The binder, an antibody Fv, covers a mostly helical surface of a bacterial L-rhamnose mutarotase, where aromatic and aliphatic side chains lie among lysines and glutamates. All structures and binding outcomes here are computed predictions, not measurements.

Target: MGISSGVEPVYGPTNPSPEERHKTKVKRFGFIIGLVSEKEQYYRKLHSGTWPEVLERLKNSHIRNYSIYTAKLDGKKYLFSYWEYTGANYDTDMKAIAEDPVTKLWWEECLPCQIPLPNRKPEEHWMETEMVFLME

Starting design: VH: QVQLVQSGAEVKKPGASVKVSCKASGYTFTDYFINWVRQAPGQGLEWMGLIDAEDGDTNYAQKLQGRVTMTTDTSTSTAYMELRSLRSDDTAVYYCARKDYKTPKTYWGQGTLVTVSS VL: DIQMTQSPSSLSASVGDRVTITCKASQNIYFLLGWYQQKPGKAPKRLIYSADSLLSGVPSRFSGSGSGTEFTLTISNLQPEDFATYYCQQKDPFLWTFGQGTKLEIK

Here is the predicted structure of the unmutated complex.
């Protein structure tokens, strides 16, 4: 579907402008990473029973509405994730996750299942994607 | 408390097979993998493979493919490792081990010495 | 399969010394590296998980560092009970890979 060159975006409470998206109390993140095909069933099993301590750590860092999706593209498997952040100090909250002993043990199970994408930023594990539409 | 108790020492001739048992207690047997690791005298640790106690799926070290079979008996909470076509360089202490998920601990059996001599 | 290479293979040191053992992975393993201590006739004992985190009861003179492909175990103020063989291990849910070991001997 093409968009004619005369159409301007209409922004409002449910479709904020790019500038207004940065001012909301809720920050929204979308990510993508590769999935090792041979480890997909293990990855699914892990997330069917995500450890309560991992969930509590995420909650205490003000993460909510965290979901992970899988898709197969051109014979390769991928994960897409989405989550929201409602806290006041992002760097402090992310550091608390990274230092949590149970979260580190959880990552020992999850990270071997994942394949970082080659075009991600140098500091990324999951590649962050750009939001192009928001409806609340 | 988690315990892994292994069968006793064995002496075998080249060409024979050995089956080492590992009886687990103190936890839900089907919730964990059992790993097998061996160590020849004066040598390092060599991972042999693992078995998923829930469904019996295995993953073996490439070097041992075709010679090793790992099984479980869930009714007795016991894992087994069978190594066939034994050679003198299979002389080693054989360990079973269970990794914990939510703590950094790994539980090891006491080891089973298998001696292969002509 | 990932290969783990330790150096040195053996090391002599005195009580009170600081020693460093290096482990190299053949490909990126992030922080998914553990260190084990093994004394003769005993099963290995885990000291460090996730490259740098000490297990409960492990003395603070042990420390781990590194990420990606290169990792170190450092023992400061070496004590007589630290005589042992040390192994690095790559952590993967379906595959354990050990380094070949480093034997630490008192001078």
């Amino acid at each position: 579907m093409g968009i004619s060159s005369g159409v301007e975006p209409v922004y409002g409470p449910t479709n904020p402008s790019p500038e207004e998206r940065h001012k909301t109390k809720v920050k929204r993140f979308g990510f993508i990473i590769g999935l090792v095909s041979e480890k997909e069933q293990y990855y699914r099993k892990l997330h069917s029973g995500t450890w309560p301590e991992v969930l509590e750590r995420l909650k205490n860092s003000h993460i909510r509405n965290y979901s992970i999706y899988t898709a197969k593209l051109d014979g390769k498997k991928y994960l897409f994730s989405y989550w929201e952040y409602t806290g006041a100090n992002y760097d402090t909250d992310m550091k608390a996750i990274a230092e949590d002993p149970v979260t580190k043990l959880w990552w020992e199970e999850c990270l071997p299942c994942q394949i970082p994408l080659p075009n991600r930023k140098p500091e990324e594990h999951w590649m962050e994607t750009e939001m192009v539409f928001l409806m609340e | 408390q988690v315990q892994l108790v292994q069968s006793g020492a064995e002496v075998k001739k080249p060409g024979a097979s050995v089956k080492v048992s590992c009886k687990a207690s103190g936890y839900t047997f089907t919730d964990y993998f059992i790993n097998w690791v061996r160590q020849a005298p004066g040598q390092g640790l060599e991972w042999m493979g693992l078995i998923d106690a829930e469904d019996g799926d295995t993953n073996y070290a490439q070097k041992l493919q075709g010679r090793v079979t790992m099984t479980t008996d869930t009714s007795t909470s016991t894992a087994y490792m069978e190594l066939r076509s034994l050679r003198s360089d299979d002389t080693a202490v054989y360990y079973c081990a269970r990794k914990d998920y939510k703590t950094p601990k790994t539980y090891w059996g006491q080891g089973t010495l298998v001696t292969v001599s002509s | 399969d990932i290969q783990m290479t330790q150096s040195p293979s053996s090391l002599s040191a005195s009580v009170g010394d600081r020693v460093t053992i290096t482990c190299k992975a053949s490909q990126n393993i992030y922080f998914l590296l553990g260190w084990y201590q093994q004394k003769p006739g005993k099963a290995p004992k885990r000291l460090i998980y996730s490259a740098d985190s000490l297990l409960s009861g492990v003395p603070s003179r042990f420390s781990g560092s590194g990420s990606g492909t290169e990792f170190t175990l450092t023992i400061s103020n070496l004590q007589p009970e630290d005589f042992a063989t040390y192994y690095c291990q790559q952590k993967d849910p379906f595959l354990w890979t050990f380094g070949q070991g480093t034997k630490l001997e008192i001078k």

Binder residues are marked HC (heavy chain) or LC (light chain) and numbered sequentially along each chain. Unmarked residues belong to the target.

## Variant 1

Problem: In which direction do HC E54→Y, LC L32→F and LC D92→I push binding?

Solution: Sharply downward, the prediction says. In the starting design, HC E54 (CDR-H2) and LC D92 (CDR-L3) form salt bridges with K45 and K39, while LC L32 (CDR-L1) rests against E108, L111 and P112. Removing both acids may be costly, but the variant has no reliable placement and no swap can be singled out.

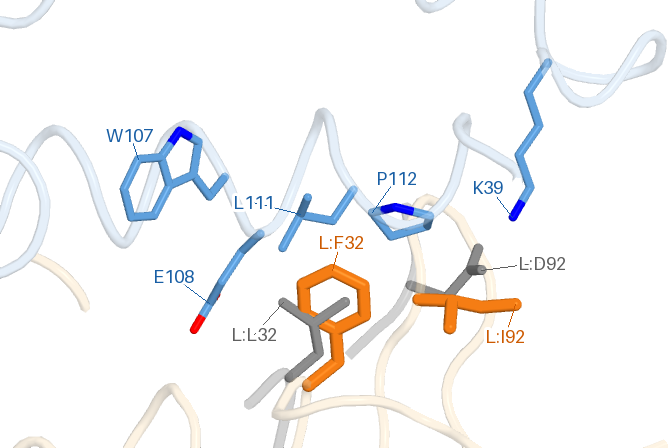
LC L32→F and LC D92→I overlaid on the earlier pose near K39, W107, E108, L111 and P112, with old side chains gray, new ones orange and target residues blue. The close-ups each come from a single predicted structure, whose polar contacts are dashed; the description keeps to bonds found in a majority of the models.

## Variant 2

Problem: Which binds more strongly, LC F94→S or the working design?

Solution: The working design, by a wide predicted margin. This CDR-L3 phenylalanine lies against K39 and Y42, whereas serine only grazes K39. The lost ring packing probably explains the drop.

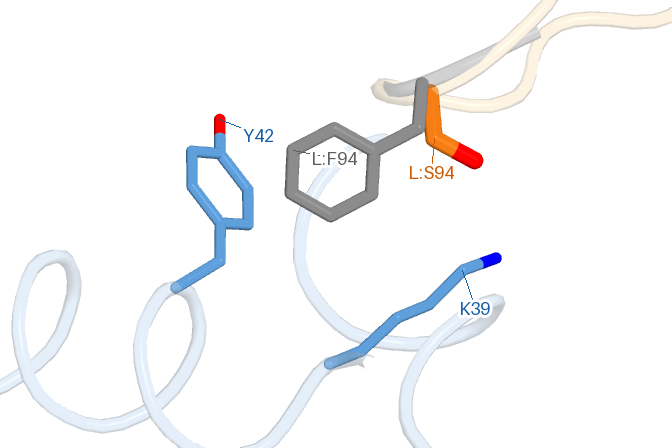
LC F94→S beside K39 and Y42.

## Variant 3

Problem: Is binding impaired by HC Y101→M, LC F31→L and LC D92→Y?

Solution: Yes, predicted binding is badly impaired. The swaps remove a CDR-H3 ring from W51 and E109, a CDR-L1 ring from W107 and L111, and the acid paired with K39. The variant cannot be placed with confidence, so the cost of each is unknown.

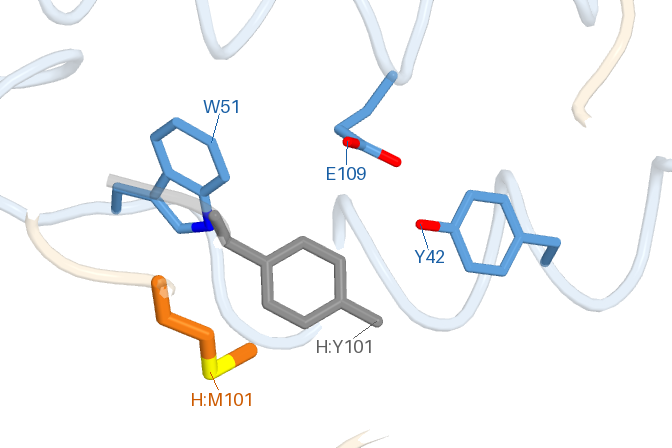
HC Y101→M overlaid on the earlier pose near Y42, W51 and E109.

## Variant 4

Problem: Does LC K91→D hurt binding?

Solution: Yes, it is predicted to hurt severely. This CDR-L3 lysine only brushes E108 and P112, yet its replacement leaves no dependable pose. Reversing a charge near a glutamate may introduce repulsion, or the loop may need lysine for its shape.

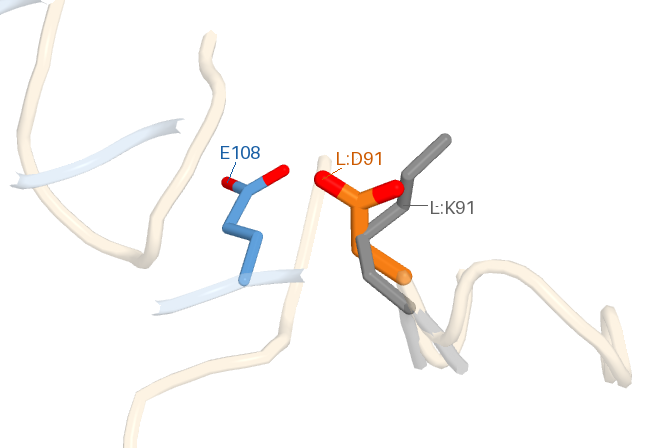
LC K91→D overlaid on the earlier pose near E108.

## Variant 5

Problem: Is the binder improved by LC Y49→W, LC S50→E and LC D52→L?

Solution: It appears not; modelled binding worsens greatly. The framework tryptophan keeps the contact with L105 and adds P101. In CDR-L2, however, LC E50 trades hydrogen bonds to E108 for a like charge beside it, and LC L52 gives up the salt bridge to K104. These polar losses plausibly outweigh the extra packing.

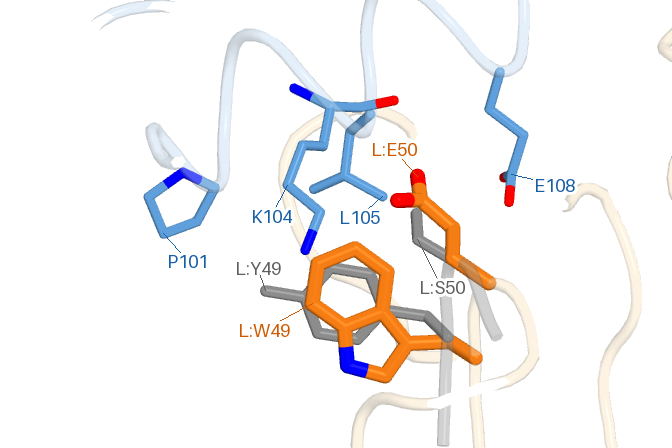
LC S50→E and LC Y49→W near P101, K104, L105 and E108.

## Variant 6

Problem: Which way does LC Y30→W move binding?

Solution: Upward, in the prediction. Both rings at this CDR-L1 position lie against P116 and H125, so the larger indole may simply cover the patch better. This variant becomes the working design.

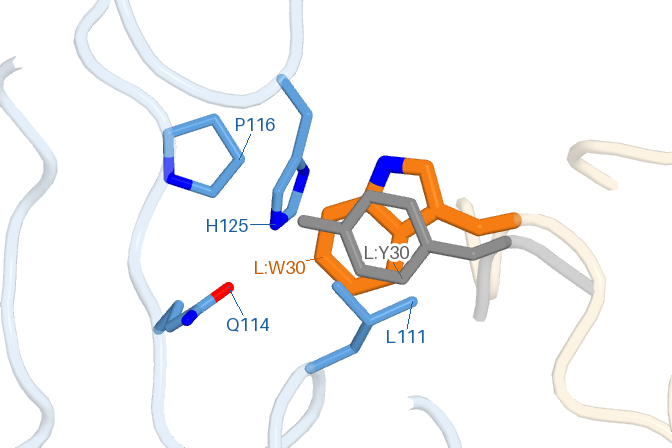
LC Y30→W near L111, Q114, P116 and H125.

## Variant 7

Problem: How does a variant with HC T103→S, LC L32→F and LC S50→H rank against the working design?

Solution: The variant is predicted to bind more strongly. LC F32 reaches W107 in place of P112, keeping E108 and L111. LC H50 retains a hydrogen bond to E108 and packs against L105 as well as K104. HC S103 in CDR-H3, like the threonine before it, hardly meets L105.

Neighbours adjust: LC W30 shifts from P116 to P112, LC F31 shifts from L111 to K104, and HC P104 leaves L105. The two new rings may fit this helix better, though neither is tested alone. All three swaps are carried forward.

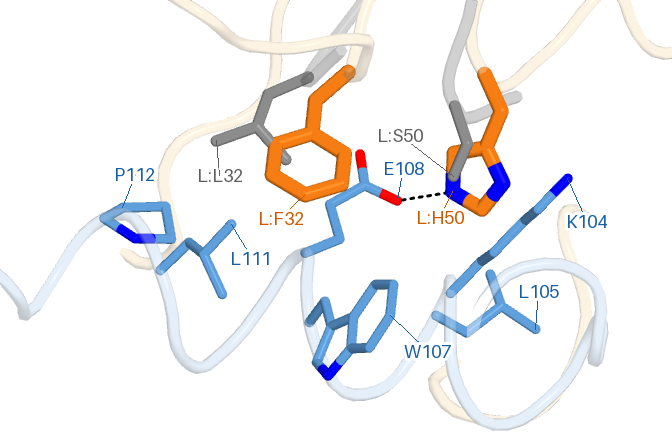
LC L32→F and LC S50→H near K104, L105, W107, E108, L111 and P112.

## Variant 8

Problem: Do HC Y101→F, LC F32→L and LC H50→S impair binding?

Solution: Yes, heavily, according to the prediction. HC F101 still meets W51 and E109, but LC L32 loses W107 and LC S50 loses L105, while several neighbours resume their earlier contacts. Suspicion falls on the two LC reversions, although this variant cannot separate the three swaps.

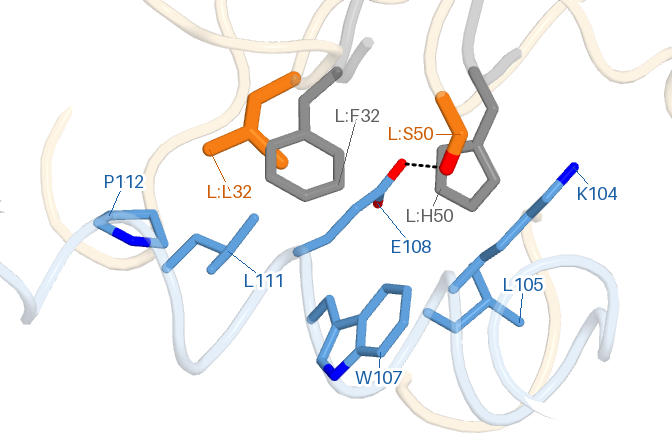
LC F32→L and LC H50→S near K104, L105, W107, E108, L111 and P112.

## Variant 9

Problem: Does binding suffer from HC F33→I?

Solution: No, computed binding is essentially unchanged. The CDR-H1 ring leans on Y42, while isoleucine finds no lasting partner. Either that contact matters little, or a new salt bridge from HC D52 to K45 compensates. The swap is not kept.

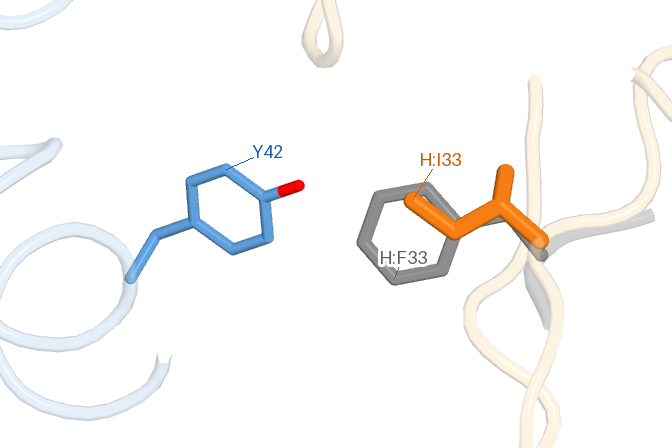
HC F33→I near Y42.

## Variant 10

Problem: Does LC F31→R improve the binder?

Solution: It appears not; predicted binding falls steeply. Phenylalanine sits against K104 and W107, and arginine holds neither. LC W30 also loses L111 and P112, and LC H50 loses L105, suggesting that the ring helps seat its neighbours.

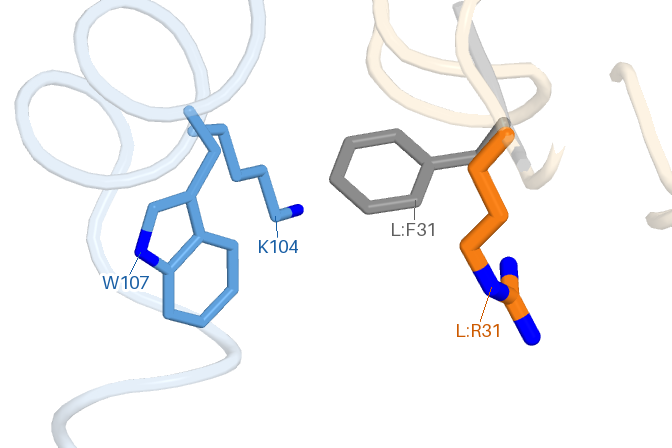
LC F31→R near K104 and W107.

## Variant 11

Problem: In which direction does HC Y101→E push binding?

Solution: Far downward, as modelled. Glutamate still touches W51, but it puts a negative charge close to E109, where tyrosine packs in the working design. Repulsion is the likely cause.

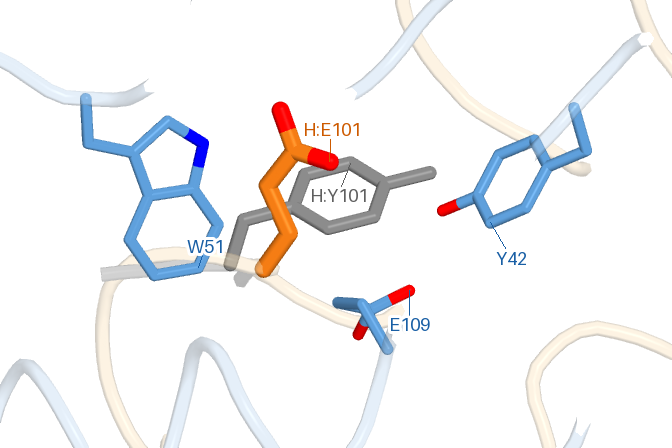
HC Y101→E near Y42, W51 and E109.

## Variant 12

Problem: Which binds more strongly, the working design or a variant with HC K99→N, HC Y101→N and LC P93→S?

Solution: Neither; they look equivalent in the prediction. HC N99 in CDR-H3 drops the salt bridge to E109, but LC K91 forms one. HC N101 keeps contact with W51 and E109 and hydrogen-bonds to Y42 and E109. LC S93 in CDR-L3 exchanges packing against Y42, E109 and P112 for a hydrogen bond to K39.

The salt bridges to K45 and E53 disappear, as does HC F33's contact with Y42. Gains and losses seem to balance, and the working design stays.

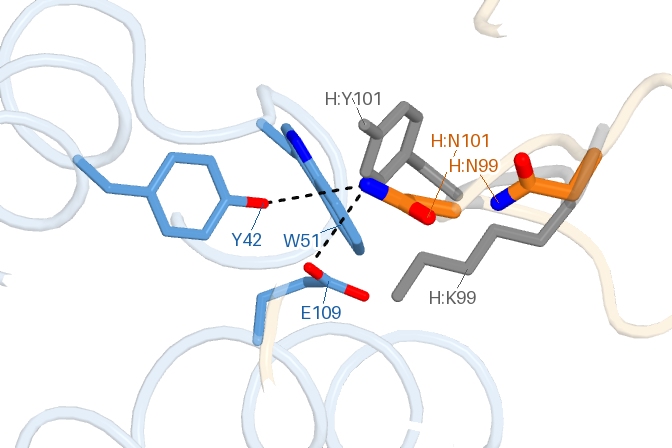
HC Y101→N and HC K99→N near Y42, W51 and E109.

## Variant 13

Problem: Is binding impaired by HC Y101→F alone?

Solution: No, it is predicted to be preserved. The ring still meets W51 and E109, and HC D52 gains a salt bridge to K45. The hydroxyl seems dispensable, which further implicates the LC reversions in variant 8. With no gain, tyrosine stays.

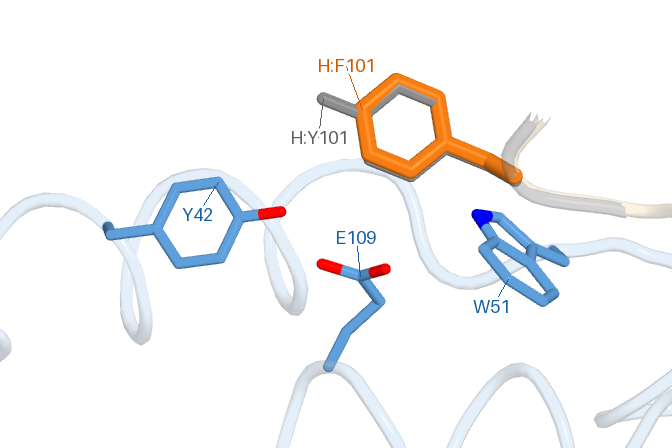
HC Y101→F near Y42, W51 and E109.

## Variant 14

Problem: Does LC F31→Q hurt binding?

Solution: Yes, the predicted loss is large. Like arginine, glutamine lets go of K104 and W107, and LC W30 and LC H50 lose the same contacts as before. New contacts with K104 and L105 elsewhere do not make up for it. Since glutamine is neutral, the missing ring is a likelier explanation than charge.

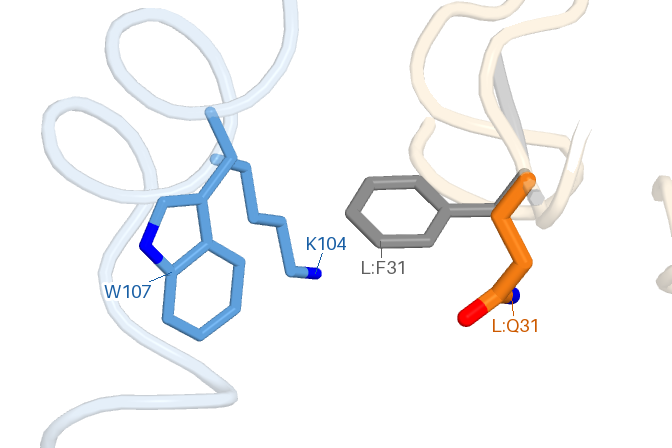
LC F31→Q near K104 and W107.

## Variant 15

Problem: Is the binder improved by LC F94→T?

Solution: It appears not; computed binding is much weaker. Threonine loses Y42 and scarcely reaches K39, even as HC D52 pairs with K45. As with serine, a small polar side chain seems unable to replace the ring.

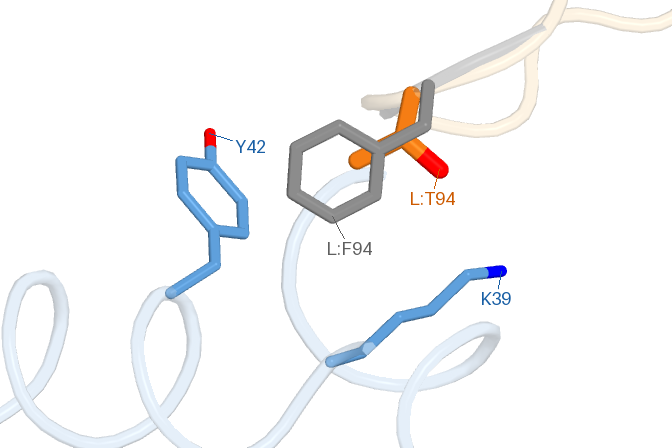
LC F94→T beside K39 and Y42.

## What this target wants

The best design overall is variant 7, carrying HC T103→S, LC Y30→W, LC L32→F and LC S50→H. It has a confidently modelled interface and is predicted to bind better than the start.

Final design: VH: QVQLVQSGAEVKKPGASVKVSCKASGYTFTDYFINWVRQAPGQGLEWMGLIDAEDGDTNYAQKLQGRVTMTTDTSTSTAYMELRSLRSDDTAVYYCARKDYKSPKTYWGQGTLVTVSS VL: DIQMTQSPSSLSASVGDRVTITCKASQNIWFFLGWYQQKPGKAPKRLIYHADSLLSGVPSRFSGSGSGTEFTLTISNLQPEDFATYYCQQKDPFLWTFGQGTKLEIK

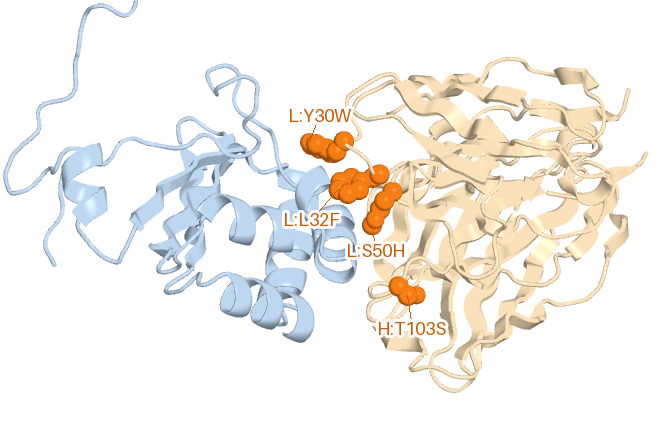
The final complex, with the target pale blue, the binder pale orange and side chains that differ from the start as orange spheres.

The predictions favor aromatic LC side chains against this surface. The clearest cases are LC F31 on K104 and W107, LC F94 on K39 and Y42, and LC W30 on L111, P112 and H125. LC F32 and LC H50 are supported as a pair, packing along the same helix while histidine hydrogen-bonds to E108.

The HC side looks more tolerant. HC 33 accepts isoleucine, and HC 101 accepts tyrosine, phenylalanine or, alongside other swaps, asparagine. Salt bridges to K39, K45, E53 and E109 complete the interface, though the last three can be traded or rearranged, and LC D92, the partner of K39, is never changed alone.

The predictions argue against polar replacements at LC 31 and LC 94, and against acids near E108 and E109: at LC 91, at HC 101 and probably at LC 50.